# Shaping an antibody Fv against a multi-ubiquitin domain-containing protein

The target is a multi-ubiquitin domain-containing protein from an uncultured archaeon.

Target sequence: MENQNKDKDIKYTVNDKEQETDQKVMTPRAILEKAGIDPTLNYLVQIEGKKQISYKDSPDQNIEMHNNMKFISISTGPTPVS

Starting Fv, with VH and VL each numbered sequentially: VH: QVQLQESGPGLVKPSETLSLTCTVSGGSITIKDESWGWIRQPPGKGLEWIGSINYSRSTYYNPSLKSRVTISVDTSKNQFSLKMNSMTAADTAVYYCARLDELLFVSRGIIISWTIEYWGQGTLVTVSS VL: QSALTQPPSVSGAPGQRVAISCTGSSANIGAGNQVHWYQQLPRTAPKLLIYGLGIRASGVPDRFSGSQSGTSASLVITGLQPEDEADYFCQSLDSSTGAIVFGTGTKVTVL

Every structure and every effect on binding here comes from a prediction model, so they are plausible estimates and none has been measured.

## CDR-H3 and the target segment from K50 to D57

The first candidate makes the swap VH F105->Q in CDR-H3, and the predicted effect is strongly negative. In the starting design, the phenylalanine ring lies against Q52 and S54 on a target strand. With glutamine there, the Fv has no reliable placement. A flexible amide apparently cannot replace the broad, flat face of the ring, and the starting design remains the parent sequence.

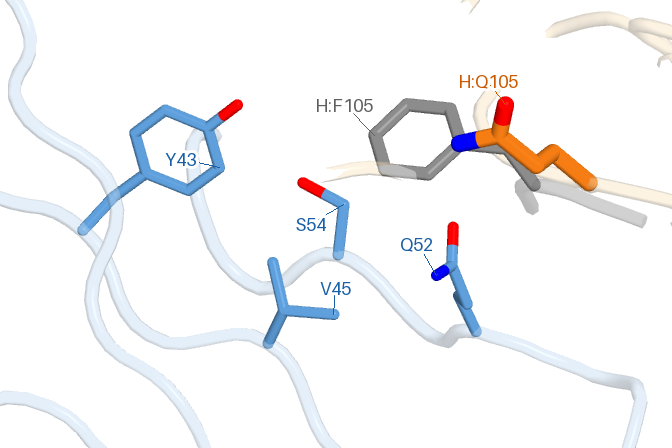
VH F105->Q on the parent pose near target Y43, V45, Q52 and S54, with the old side chain gray, the new one orange and the target residues blue. The close-ups each come from a single predicted structure, whose polar contacts are dashed; the description keeps to bonds found in a majority of the models.

Combining VH D101->S, L104->R and R108->S with VL G52->N gives a large predicted loss. In the parent, VH L104 makes backbone hydrogen bonds to target K50 and Q52, and VH R108 forms a salt bridge with target D57. VH D101 and VL G52 only graze target K50 and Q52, respectively. Removing the bridge and putting an arginine near the target's lysines could both hurt, but the new pose is too uncertain to tell.

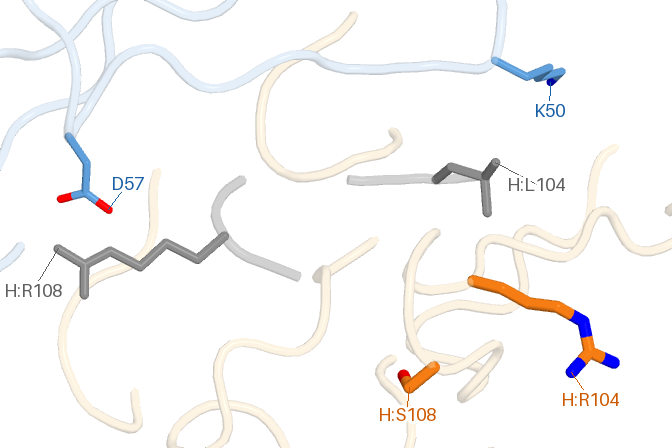
VH L104->R and R108->S on the parent pose, with target K50 and D57.

With VH D101->G and E102->Y, predicted binding is weaker. Both positions just brush target K50, before and after. That lysine now forms salt bridges with VH E34 and E117, while VH L103 loses its packing against target Q52. The new charge pairs may fail to repay the lost packing, or the glycine may loosen the loop.

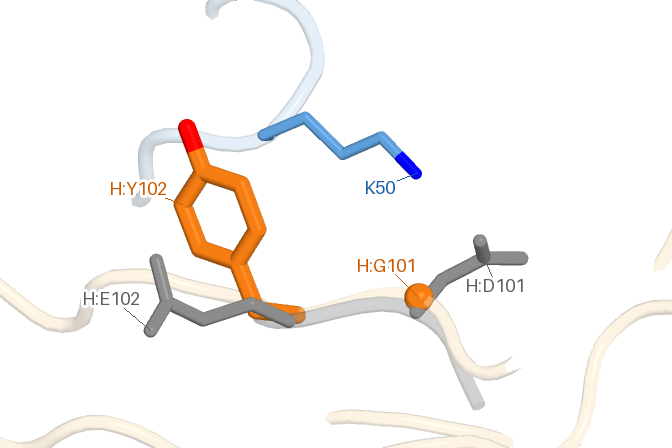
VH D101->G and E102->Y beside target K50.

The next candidate pairs VH L104->I with R108->N, for a predicted loss. The isoleucine keeps the backbone bonds to target K50 and Q52 and adds packing on K51. The asparagine still reaches target D57, but through a neutral hydrogen bond in place of the salt bridge. The pose also shifts, so the missing charge is only one possible cause.

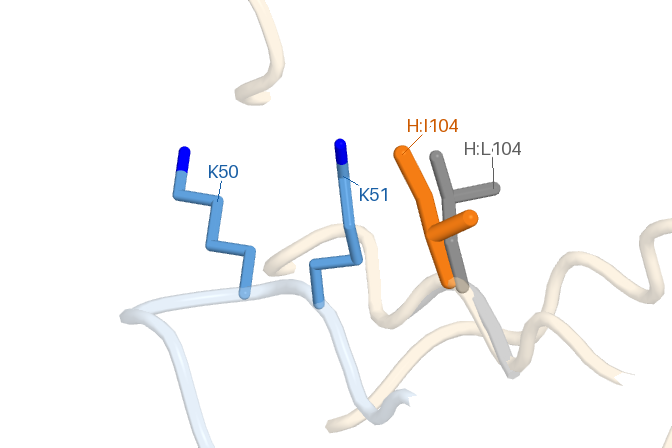
VH L104->I next to target K50 and K51.

Together, VH L104->T, V106->I, R108->P and T115->D have a negative predicted effect. The backbone pairing at VH 104 and 106 survives, with the side chain at 106 moving from target K51 to I53. VH D115 turns a marginal contact with target K50 into a salt bridge, but VH P108 gives up the bridge to target D57. Proline also restricts the backbone, which makes it a reasonable suspect, though it is not tested alone.

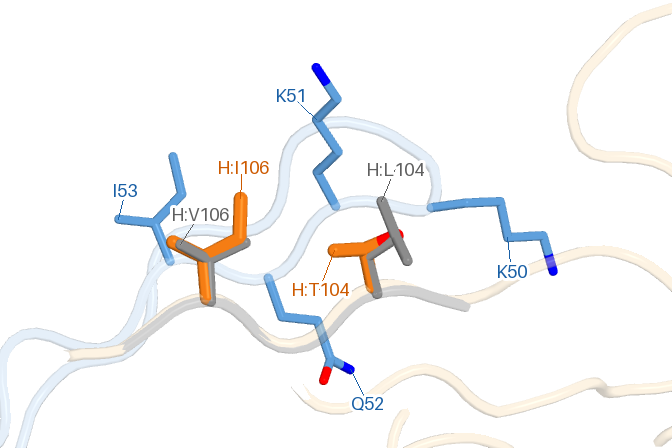
VH V106->I and L104->T along target K50, K51, Q52 and I53.

## Where VH and VL meet around target Q52 and S54

A candidate carrying VH E102->Q with VL Q34->S, I55->Y and R56->N shows much weaker predicted binding. VH E102 is peripheral, but each of the VL residues has a job in the parent: Q34 hydrogen-bonds to target Q52, I55 rests on target I47, and R56 pairs with target D16. No dependable pose emerges, plausibly because the swaps shorten a hydrogen-bonding side chain, enlarge a packing one and remove a charge all at once.

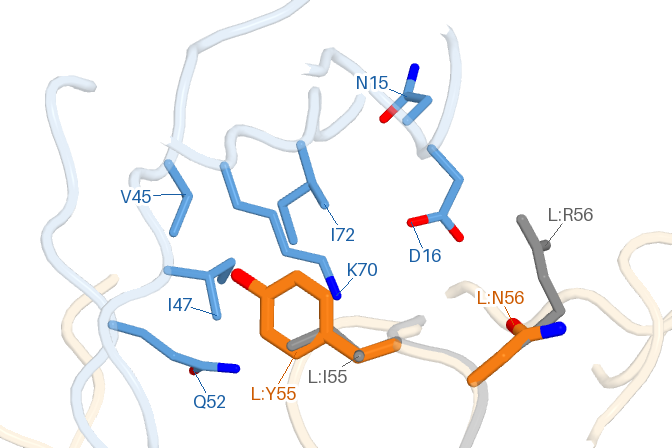
VL I55->Y and R56->N on the parent pose, near target D16, I47 and I72.

VH F105->Y with S107->G brings a predicted gain. Where phenylalanine lay across target Q52 and S54, tyrosine both packs against S54 and hydrogen-bonds to it, and VL L53 picks up packing on target Q52. A ring with a hydroxyl seems well suited to this polar stretch of strand. VH 107 only skims target S54 as either serine or glycine, so its share is unclear. Both swaps enter the parent sequence.

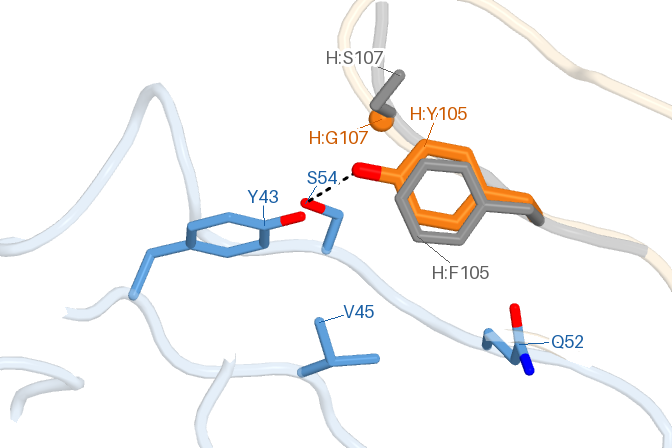
VH F105->Y and S107->G with target Y43, V45, Q52 and S54.

On this new parent, VH E102->Y, Y105->F and R108->K plus VL G52->I produce a large predicted loss. Phenylalanine lacks the hydroxyl for bonding to target S54, and lysine offers target D57 a different geometry from arginine. The other swaps add bulk where the parent scarcely meets target K50 and Q52. The model cannot settle on a pose, so these costs are inferred from the parent's contacts.

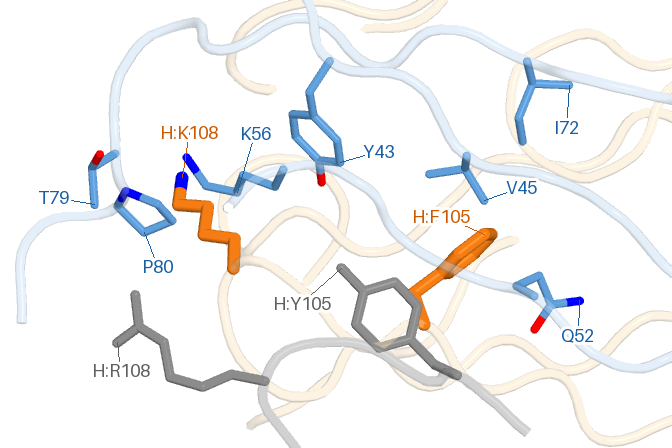
VH Y105->F and R108->K, with target residues including Y43, V45, Q52 and K56.

The predicted effect of VH D101->T, L103->F and T115->I with VL L53->F is strongly negative. Target K50 stays well covered: VH T101 and F103 lie against it and VH E34 gains a salt bridge to it, although VH I115 loses steady contact. The telling change may be in CDR-L2. VL L53 fits against target V45, Q52 and I74, whereas phenylalanine hardly reaches even I74. Shape seems to matter on this patch as well as hydrophobicity.

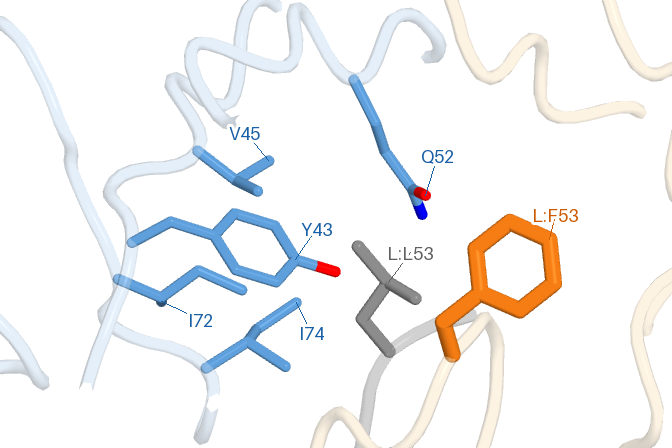
VL L53->F facing target Y43, V45, Q52, I72 and I74.

Predicted binding is also far weaker with VH L104->Q, Y105->V and R108->Y plus VL L53->M. This set removes the ring and hydroxyl at target S54 and the charge opposite target D57. It also replaces the leucines that contact target K51 and the patch around target V45 and I74. Without a trustworthy pose, the loss cannot be divided among them.

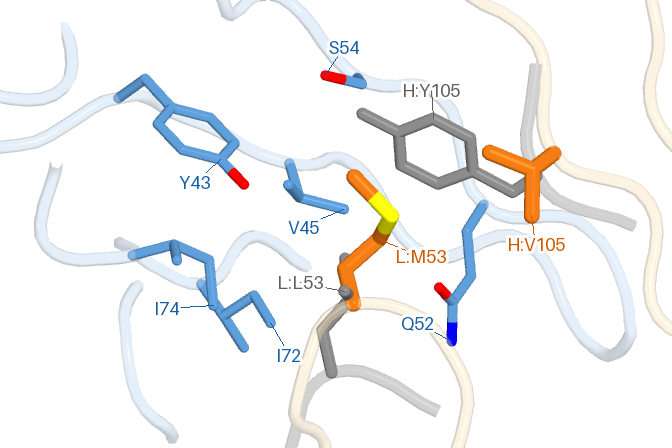
VL L53->M and VH Y105->V near target V45, Q52, S54 and I74.

Reverting VH Y105->F alone, with VH G107 retained, gives a predicted loss. The ring returns to packing on target Q52 and S54, the hydrogen bond to S54 disappears, and VL L53 comes off target Q52. Added packing between VH R108 and target D57 does not compensate. This comparison isolates the hydroxyl and shows that the model favors it, so tyrosine stays.

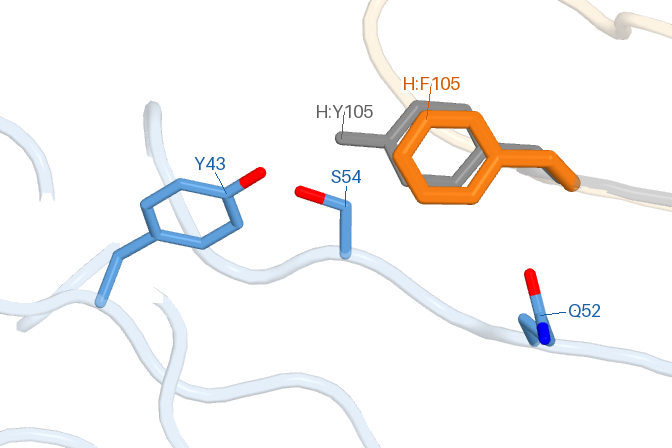
VH Y105->F beside target Y43, Q52 and S54.

## Side chains along the CDR-H3 strand

The single swap VH V106->I makes predicted binding stronger. Both residues lean on target K51 and pair with the backbone of target Q52 and S54, so the contacts do not explain the difference. Isoleucine keeps the beta branching that suits a strand, and its extra carbon may fill space a little better. It joins the parent sequence, and its earlier appearance in a losing group shows how companions can mask a useful swap.

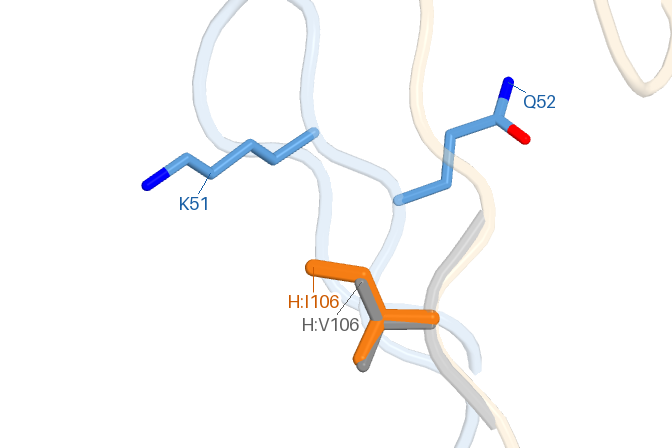
VH V106->I with target K51 and Q52.

VH L103->I leaves predicted binding essentially unchanged. Either isomer sits against target K50 and Q52, presumably along the aliphatic parts of their side chains. The position seems indifferent to where the chain branches, and the parent sequence keeps leucine.

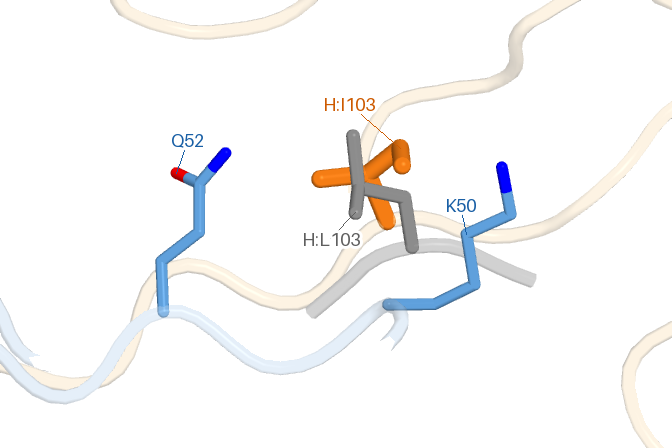
VH L103->I against target K50 and Q52.

For VH G107->Q, the predicted effect is negative. Glycine makes only glancing contact with target S54, while glutamine packs against it and hydrogen-bonds to target D57. The contacts alone would suggest the opposite result. Perhaps glycine allows a backbone shape that helps the neighboring residues sit well, and it is retained.

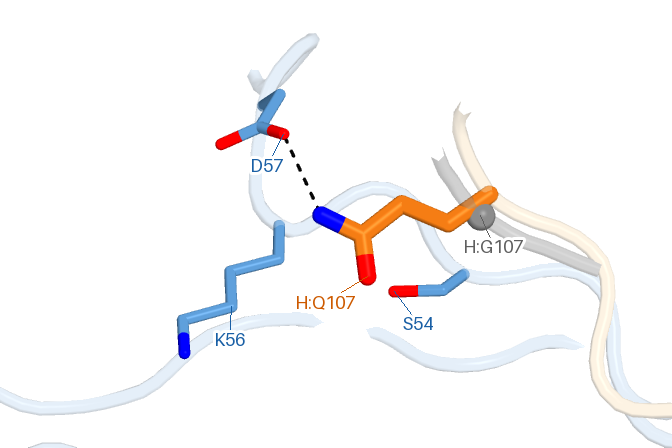
VH G107->Q near target S54, K56 and D57.

## CDR-L2 and the adjoining loops

Pairing VH R108->I with VL G52->S leads to a predicted loss. Isoleucine touches target D57 but cannot form a salt bridge with it. Serine gains a hydrogen bond to target Q52, yet VH L103 loses its packing on that glutamine, and VL L53 lifts off both target V45 and Q52. The new bond may come at the expense of the surrounding fit, though the lost charge could matter too.

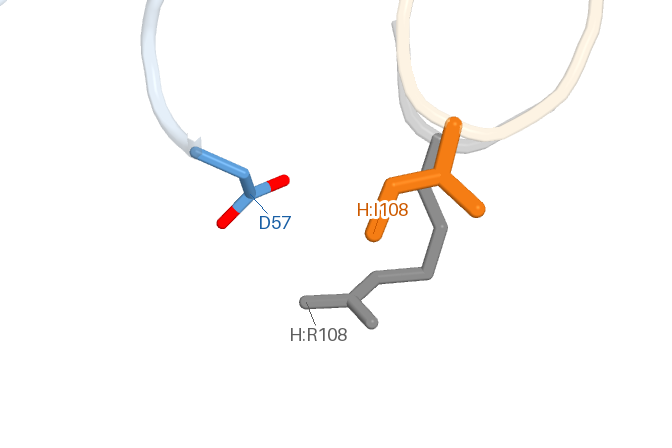
VH R108->I opposite target D57.

On its own, VL G52->L makes predicted binding much weaker. The parent's glycine lies just at the edge of target Q52, and with leucine the model finds no convincing way to dock the Fv. The likely reason is crowding, since several binder residues already surround that glutamine. This fits the losses in the candidates with asparagine, isoleucine or serine here: a residue with almost no contact can matter by being small.

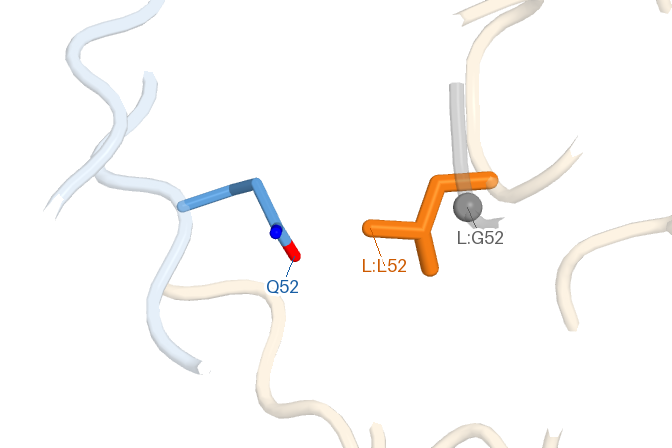
VL G52->L beside target Q52.

VH E102->K, L103->I and L104->T together with VL I55->L have a positive predicted effect. Little changes in the contacts. VH K102 remains at the fringe of target K50, and VH I103 keeps the packing on target Q52 while giving up K50. VH T104 preserves the backbone bonds, and VL L55 covers target I47 and I72 as isoleucine did. Threonine's preference for strands or a better fit of the leucine might help, but the contacts single out no cause. All four swaps pass into the parent sequence.

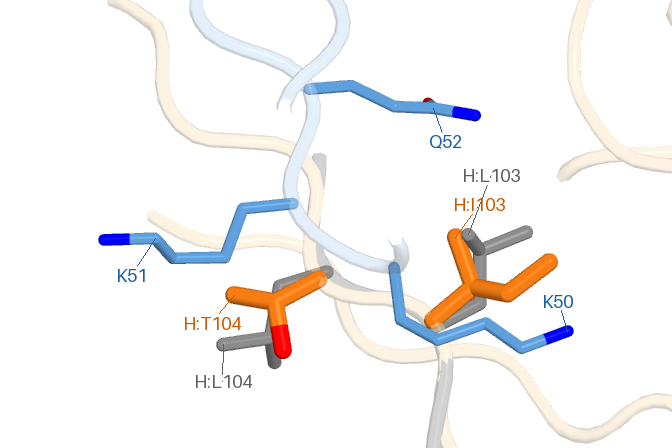
VH L104->T and L103->I along target K50, K51 and Q52.

A candidate with VH T104->H and VL Q34->L, L53->F and L55->V gives a large predicted loss. Leucine cannot make the side-chain hydrogen bond that VL Q34 offers target Q52, and the CDR-L2 swaps reshape the surface that meets target V45, I47, I72 and I74. Histidine could in principle keep the backbone pairing at VH 104, but the pose is too doubtful to check. None of these swaps is kept.

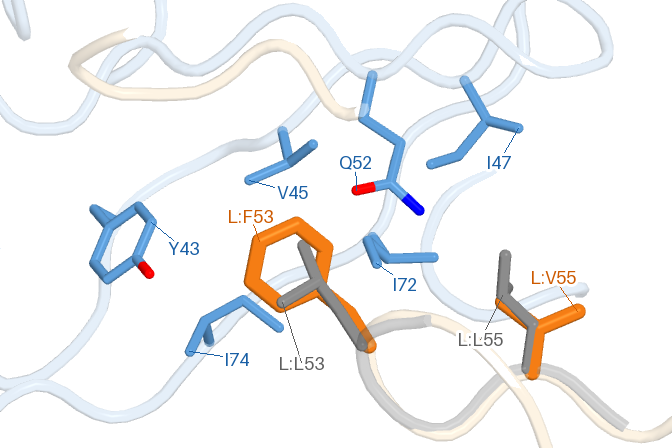
VL L53->F and L55->V on the parent pose, with target V45, I47, Q52, I72 and I74.

## The interface as a whole

The best design carries VH E102->K, L103->I, L104->T, F105->Y, V106->I and S107->G, along with VL I55->L. Its predicted binding is much stronger than that of the starting Fv, and its interface is modelled with confidence.

Best sequence: VH: QVQLQESGPGLVKPSETLSLTCTVSGGSITIKDESWGWIRQPPGKGLEWIGSINYSRSTYYNPSLKSRVTISVDTSKNQFSLKMNSMTAADTAVYYCARLDKITYIGRGIIISWTIEYWGQGTLVTVSS VL: QSALTQPPSVSGAPGQRVAISCTGSSANIGAGNQVHWYQQLPRTAPKLLIYGLGLRASGVPDRFSGSQSGTSASLVITGLQPEDEADYFCQSLDSSTGAIVFGTGTKVTVL

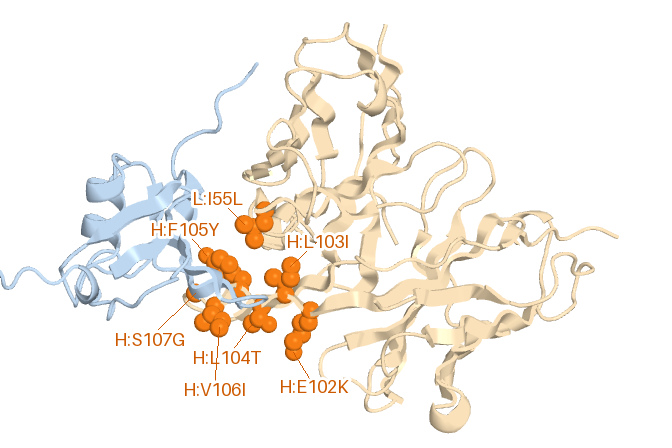
The whole final complex, with the target pale blue, the Fv pale orange and the side chains that differ from the start as orange spheres.

The predictions favor a CDR-H3 that runs alongside the target strand, with the backbone of VH 104 and 106 bonded to target K50, Q52 and S54. Tyrosine is preferred over phenylalanine at VH 105, and isoleucine over valine at VH 106. Glycine does better than glutamine at VH 107. VH 103 accepts leucine or isoleucine, and threonine is compatible with the pairing at VH 104.

From VL, the favored design offers Q34 as a hydrogen-bonding partner for target Q52 and R56 as a positive charge for target D16. Branched aliphatic side chains at VL 53 and 55 cover the hydrophobic patch of target V45, I47, I72 and I74. Keeping VH R108 near target D57 is prudent but less well supported: every candidate that replaces it loses, yet none changes it alone, and its salt bridge is not among the final design's main contacts.

The predictions argue most directly against removing the ring at VH 105 or adding bulk at VL 52, and more tentatively against phenylalanine at VL 53. They also give no encouragement to collecting extra salt bridges to target K50, or to trading the packing around target Q52 for a new polar contact.